Fitting an antibody Fv to a charged site on a DUF995 protein

The site on this DUF995 domain-containing protein, from a Betaproteobacteria bacterium, posed a problem of mixed charge. Its strands and loops placed aspartates and glutamates close to arginines, with only a few hydrophobic side chains among them. A binder covering such a surface had to compensate for the water it stripped from charged groups, while any charge it offered to one residue risked repelling a neighbor.

The target sequence: MLAALVVFVTPAQGELSWRSVRGADLPALFVDHELADGVHYAYQFRSDGTFTGFNMGKAIRGTWRIAGDEFCWTQPRRAAAEECFDVERSGSSIRLLRDGYEAFSAALTPVKRPSREGSPQ

The starting Fv: VH: EVQLQQSGAELVKPGASVKLSCKASGYTFTSYYMHWVKQRPGRGLEWIGRIRPLTDLEKYNLKFKSKATLTVDKPSSTAYMQLSSLTSEDSAVYYCARNSPDVPSVLLYWGQGTTLTVSS VL: QAVVTQESALTTSPGETVTLTCRSSTGAVTEGNEANWVQEKPRHLFTGLIGGTSNRVPGVPARFSGSLIGNKAALTITGAQTEDEAIYFCALRLSTQRVFGGGTKLTVL

Predicted complex (target, then binder):
Amino acid sequence: MLAALVVFVTPAQGELSWRSVRGADLPALFVDHELADGVHYAYQFRSDGTFTGFNMGKAIRGTWRIAGDEFCWTQPRRAAAEECFDVERSGSSIRLLRDGYEAFSAALTPVKRPSREGSPQ
Amino acid sequence: EVQLQQSGAELVKPGASVKLSCKASGYTFTSYYMHWVKQRPGRGLEWIGRIRPLTDLEKYNLKFKSKATLTVDKPSSTAYMQLSSLTSEDSAVYYCARNSPDVPSVLLYWGQGTTLTVSS
Amino acid sequence: QAVVTQESALTTSPGETVTLTCRSSTGAVTEGNEANWVQEKPRHLFTGLIGGTSNRVPGVPARFSGSLIGNKAALTITGAQTEDEAIYFCALRLSTQRVFGGGTKLTVL
């Protein structure tokens, strides 16, 4: 009888099951949620189509919307055109794709209970 | 290296449907969008749509939304485009194309094209 | 529906510099339109050259460059060669759609 070596077969920890988030499911995914990578940026999305946050310590603000099956955002101070992405999730992990390229990889988590002063806008 | 091998020419009658195929090789099929493009003489190119093979997420040019249906078969690394309710306006060469990993907005690799002729 | 317009034909000579343009019916072309250029050679031989306005795909000859000139995207071939004789298509991202131009037939004599 072979020696009983307890070998735990751990799941492949880097193997995530990605699923597309489509149309009607996209607003609920973003409204009152924070998109953050834990080290560089965090953005909070509001039901009025605005977002605020920071990137590398700089304050960022802009607008967002869902266009069909895509998440789109604009940062007016950059004079940039609207950027649109396909959205995939695996648990709380989110990635934003443009033409098959992963542009952002982050967590999308509920914003903590808002303060009384944060209600409008 | 990267190759997109399309199915052969089709001659079909008006009102029929056809399913064109694009077999991919030389790369991980699920890592890239597959695009479809229509070419008619003197009309240039028209983007039909794209599909994400990993998740089956499709996006269509609004002009083609009721005309084209994009699907994939992951095990065979094959993309399909079905065209329905064919008319003479659908007579064209159809291409599948894959984007560049370095410049993703560019359709870098193209299939050889499939000629579709719709004739009564 | 938005329209993307290109010159229908241009003629140049080996060693000359030629510029092809790409105009949008919706307004000035900007970086956000992600202008890209595709070359078609005889027998439906397509390849991508440039995207994101100016980013050359690795392996594309350095004589090909992309830019914004005025309200248009532009493809410039500096020192055209006889093998550059082809049809050149631009494409722009307009809203959530990808829109091709009609193509420019470049003749190199």

None of these binders was made or assayed, and both the structures and the effects on binding are predictions. Numbering is sequential along each chain. Binder residues carry the label VH or VL, and all others belong to the target.

The first design carried VL R93K in CDR-L3, where the arginine sat near the like charge of target R98. It was predicted to bind more weakly than the starting Fv, which remained the baseline. No reliable pose emerged, so the cause was unclear. Lysine kept the positive charge, which suggested that arginine's reach or its guanidinium group mattered.

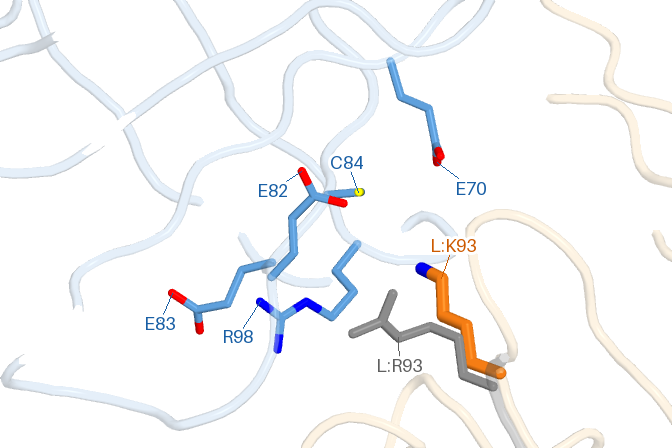
VL R93K near target E70, C84 and R98, with the old side chain in gray, the new one in orange and target residues in blue. These views use one predicted model apiece and draw its polar contacts as dashes; only those that persist from model to model count as bonds in the text.

In CDR-H2, VH R52H replaced an arginine that formed a salt bridge with target E88, lay against L97 and came close to R95. The mutation was predicted to be deleterious. The complex could not be modelled with confidence, but a shorter, mostly neutral histidine would probably have lost the pairing with E88.

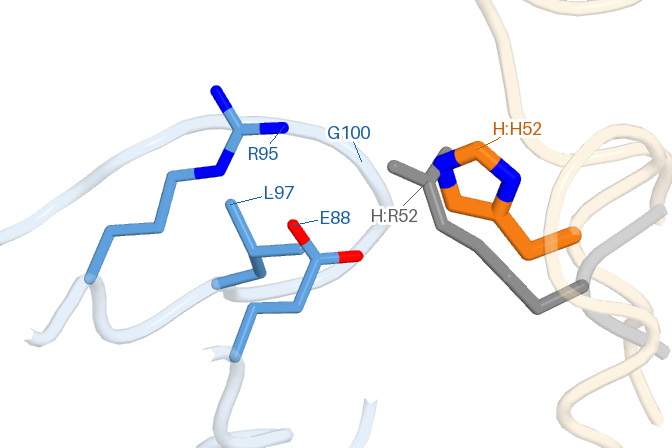
VH R52H with target E88, R95, L97 and G100.

VH Y33H changed a CDR-H1 tyrosine that hydrogen-bonded to target D86 and rested against D86, D99 and G100. This too was predicted to weaken binding. The histidine's placement was uncertain, though its smaller ring may have been unable to reach D86 while also covering the loop.

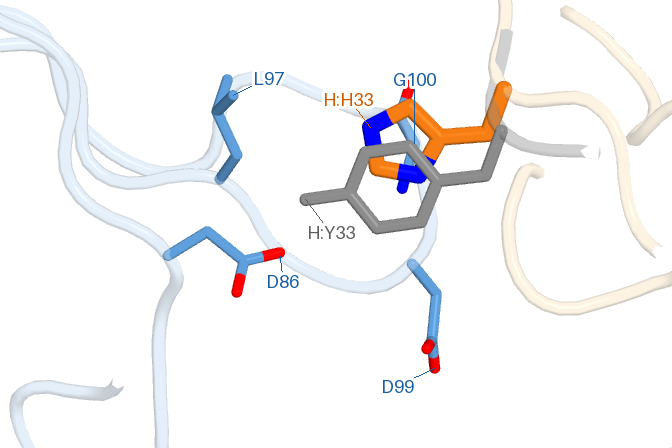
VH Y33H among target D86, L97, D99 and G100.

The next design combined VH L57F/VL T96R. The leucine had packed against target S20, R22 and D86, while the threonine only grazed A67 and E70. Together the mutations were predicted to strengthen binding, and both entered the baseline. The phenylalanine lay against target R22, D69 and D86, and the arginine formed a salt bridge with E70 and contacted C84, despite approaching R65. VH K59 also gained a bridge to D86, while VH N99 lost its hydrogen bond to the D99 backbone. Either the broader ring or the added ion pair could have been responsible, since neither was introduced alone.

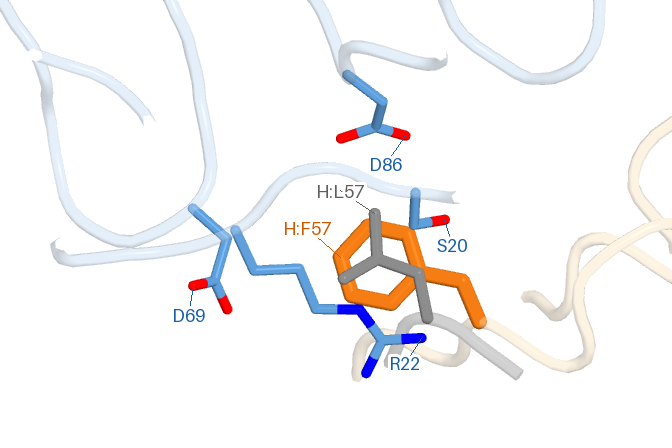
VH L57F with target S20, R22, D69 and D86.

VH Y32F removed the hydroxyl from a tyrosine that only brushed target G100. The change was predicted to be neutral and was not kept. Phenylalanine made the same marginal contact, so the hydroxyl appeared to contribute little.

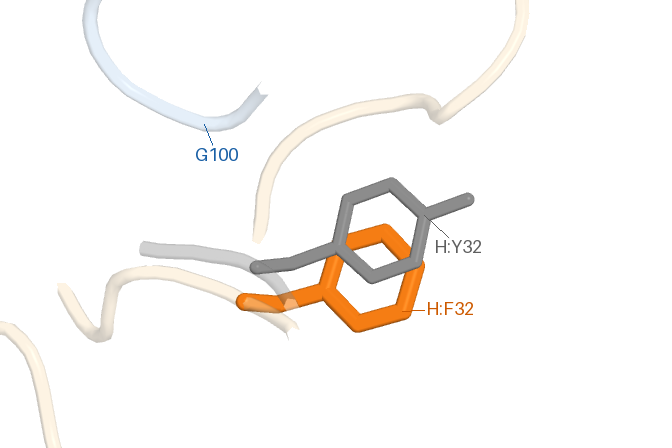
VH Y32F beside target G100.

One position earlier, VH S31Q lengthened a serine that also lay at the fringe of target G100. Predicted binding was essentially unchanged, and the baseline stood. The glutamine stayed peripheral, and although VH N99 recovered its hydrogen bond to the D99 backbone, this brought no evident advantage.

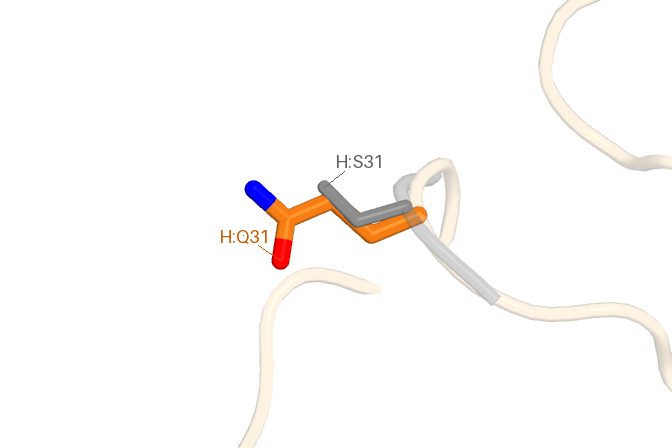
VH S31Q, with no target residue near enough to be drawn.

In CDR-H3, VH P104S replaced a proline that rested on target Y101. This design was predicted to bind more tightly and became the baseline. Serine still lay against Y101, while VH H35 gained packing with D99 and VL E34 with target R98. VH R52 lost its contact with L97, and VH K59 its bridge to D86. Releasing proline's backbone constraint may have let the surrounding residues settle more closely around the target's loop.

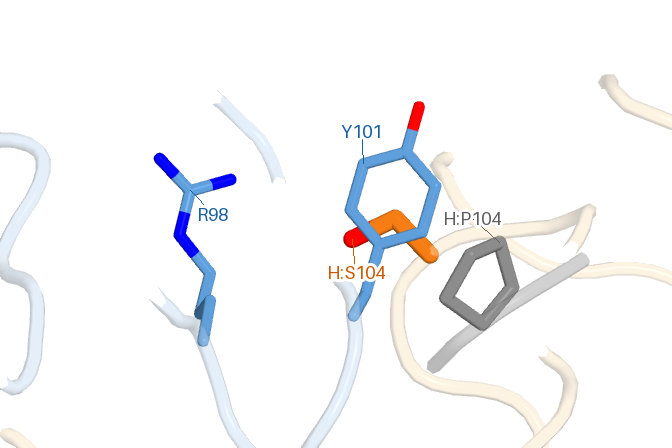
VH P104S with target R98 and Y101.

VH K59Y put an aromatic ring in place of a lysine that paired with target E70. The design was predicted to bind much more weakly, and it gave no dependable pose. Losing a positive charge beside that glutamate was a plausible cause, although the ring's bulk could also have interfered.

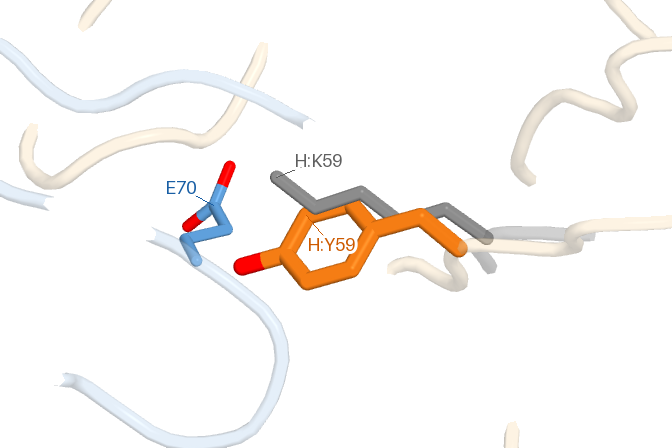
VH K59Y beside target E70.

VH L54K/VL E31D altered a leucine in light contact with target E15, W18, E88 and R95, and a glutamate with no consistent partner. The pair was predicted to be strongly deleterious. Yet the lysine formed a salt bridge with E15, VH T55 gained a hydrogen bond to S20, and the aspartate remained unengaged. These contacts did not explain the result, and neither mutation could be singled out.

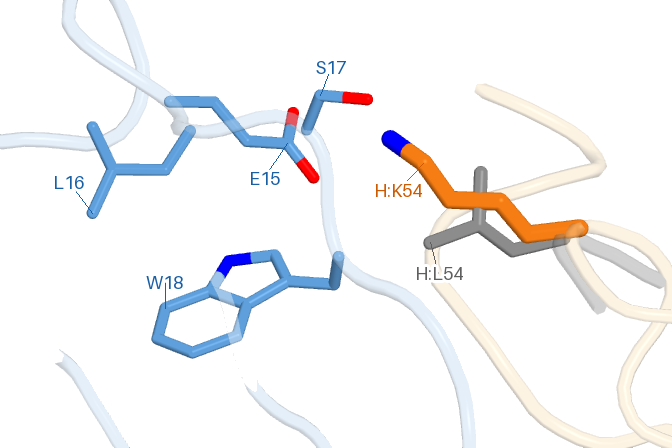
VH L54K with target E15, L16, S17 and W18, the old binder superimposed on the new pose.

In VH F57G/VH D102N, the phenylalanine being replaced had covered target S20, R22, D69 and D86, whereas the aspartate only skimmed Y101. The mutations were predicted to diminish binding sharply. Glycine made no lasting contact and asparagine stayed marginal, though VH R52 gained packing against E88. Removal of the ring seemed the likelier cause, but the design did not separate the two changes.

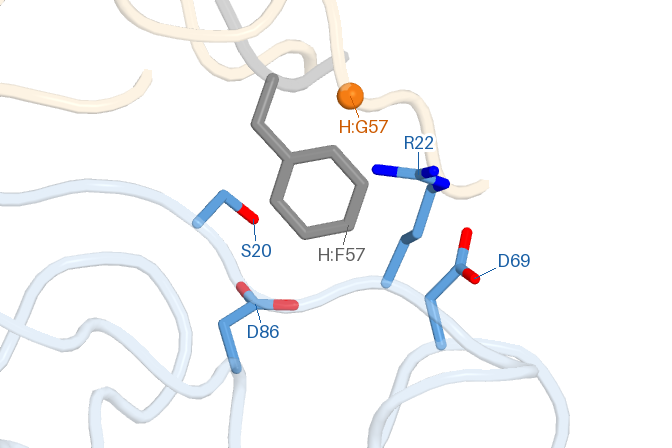
VH F57G with target S20, R22, D69 and D86.

VH D102E then extended that same aspartate, at the edge of target Y101, by one methylene. It was predicted to leave binding about where it was, and the baseline kept aspartate. Glutamate came no more fully into contact, consistent with a position that did little at the interface.

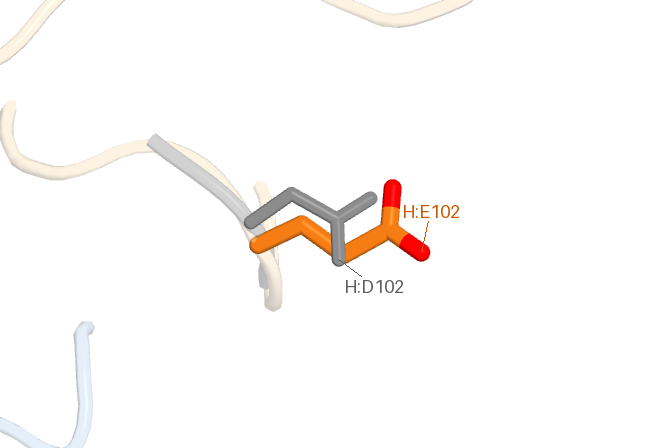
VH D102E, with no target residue within drawing range.

VH R50I/VL R98Q replaced two arginines, the first bridged to target D86 and the second to target D99. Weaker binding was predicted. The isoleucine lay against D99, which the glutamine scarcely reached. VH K59 picked up a bridge to D99, and VH Y33 and VH T55 gained packing, while VH H35 lost its own against D99. These adjustments apparently did not make up for removing two positive partners from an acidic patch, although each mutation's share was unknown.

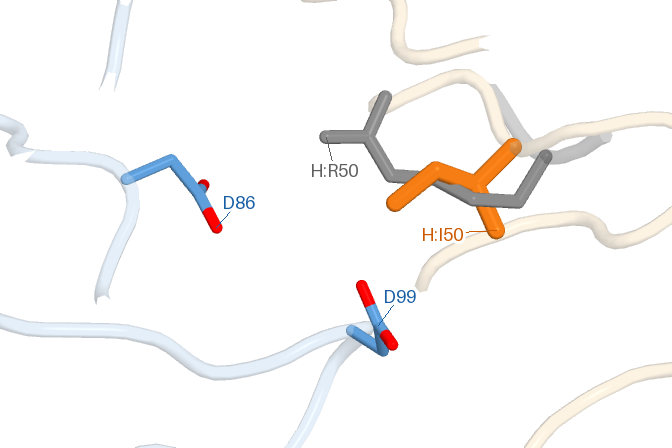
VH R50I with target D86 and D99.

VH R52V/VH V103P changed the arginine that paired with target E88 near R95, along with a valine that glanced off Y101. This combination was predicted to weaken binding. The new valine hardly met E88, while the proline packed against Y101. Hydrogen bonds appeared elsewhere, to S20 and D99, but VH Y33, VH H35 and VH F57 each lost some packing. Taken with the earlier histidine, the result suggested a need for the E88 salt bridge, though the proline may have contributed.

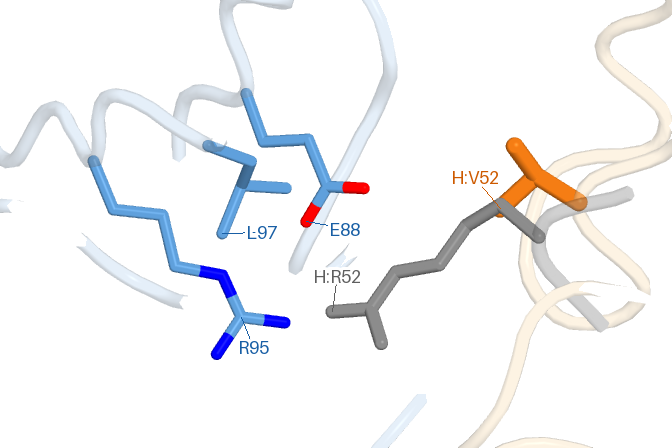
VH R52V with target E88, R95 and L97.

In CDR-L1, VL E34D shortened a glutamate that both packed against target R98 and formed a salt bridge with it. The mutation was predicted to boost binding and joined the baseline. Aspartate preserved both interactions, VH Y33 gained packing against D86, and VH T55 gained packing and a hydrogen bond with S20. The shorter acid may have held its partner while allowing VH to seat more closely.

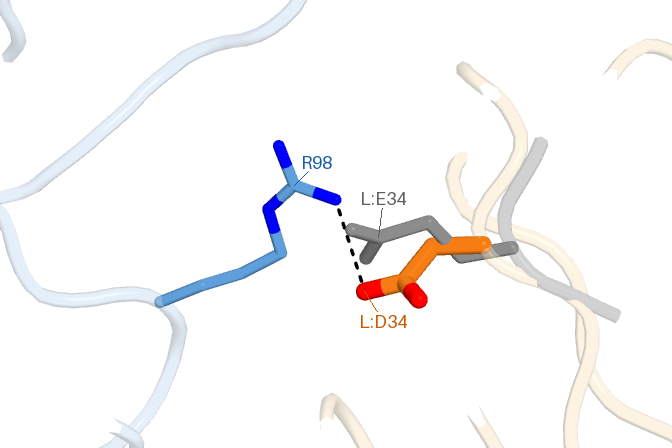
VL E34D beside target R98.

VH S104P restored the original proline where serine lay against target Y101. The reversion was predicted to weaken binding greatly. Proline still contacted Y101, and VH N99 and VH S105 gained contacts with D99. However, VH Y33 lost packing against D86 and L97, VH H35 lost a hydrogen bond to the D99 backbone, and VL D34 came near the like charge of D99. With serine favored in both directions of the exchange, this position seemed to act through loop conformation and the placement of other residues.

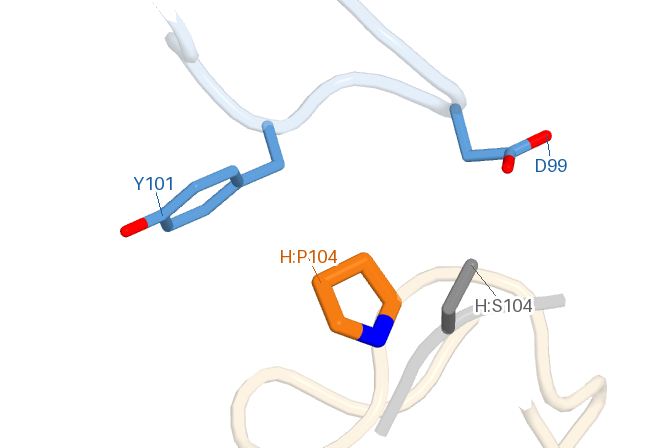
VH S104P with target D99 and Y101, the old binder superimposed on the new pose.

The best design overall carried VH L57F/VH P104S/VL E34D/VL T96R. It was predicted to bind much more tightly than the starting Fv, with moderate confidence in the modelled interface.

Its sequence: VH: EVQLQQSGAELVKPGASVKLSCKASGYTFTSYYMHWVKQRPGRGLEWIGRIRPLTDFEKYNLKFKSKATLTVDKPSSTAYMQLSSLTSEDSAVYYCARNSPDVSSVLLYWGQGTTLTVSS VL: QAVVTQESALTTSPGETVTLTCRSSTGAVTEGNDANWVQEKPRHLFTGLIGGTSNRVPGVPARFSGSLIGNKAALTITGAQTEDEAIYFCALRLSRQRVFGGGTKLTVL

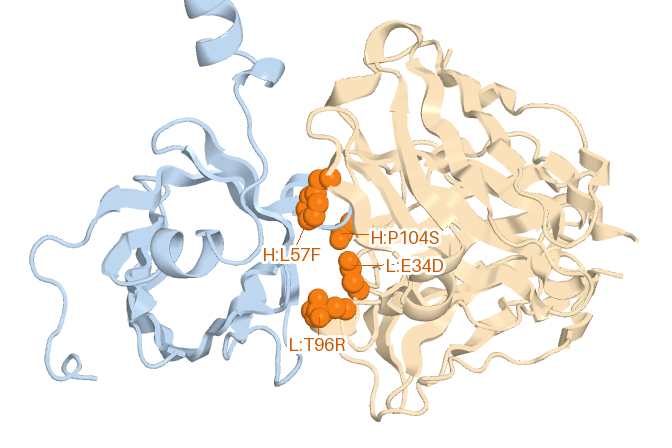
The whole final complex, with the target in pale blue, the binder in pale orange and side chains that differ from the start as orange spheres.

The predictions favored a binder that met the target's acids with long, positive side chains: VH R50 at D86, VH R52 at E15 and E88, VH K59 and VL R96 at E70, VL R98 at D99, and VL R93 at both E70 and D99. Opposite target R98, they preferred the short acid VL D34 to glutamate. Aromatic packing came from VH Y33, which also hydrogen-bonded to D86, and from VH F57, whose introduction was assessed only together with VL R96. Beside target Y101, they preferred VH S104 to proline.

Conservative changes at VH S31, VH Y32 and VH D102 offered little on their own. The changes to avoid, by these predictions, were shortening or neutralizing the basic residues, shrinking the two central aromatics and returning proline to VH position 104. An extra salt bridge was not enough in itself, as the design containing VH L54K suggested, so the predictions favored adding charge only where the rest of the interface could accommodate it.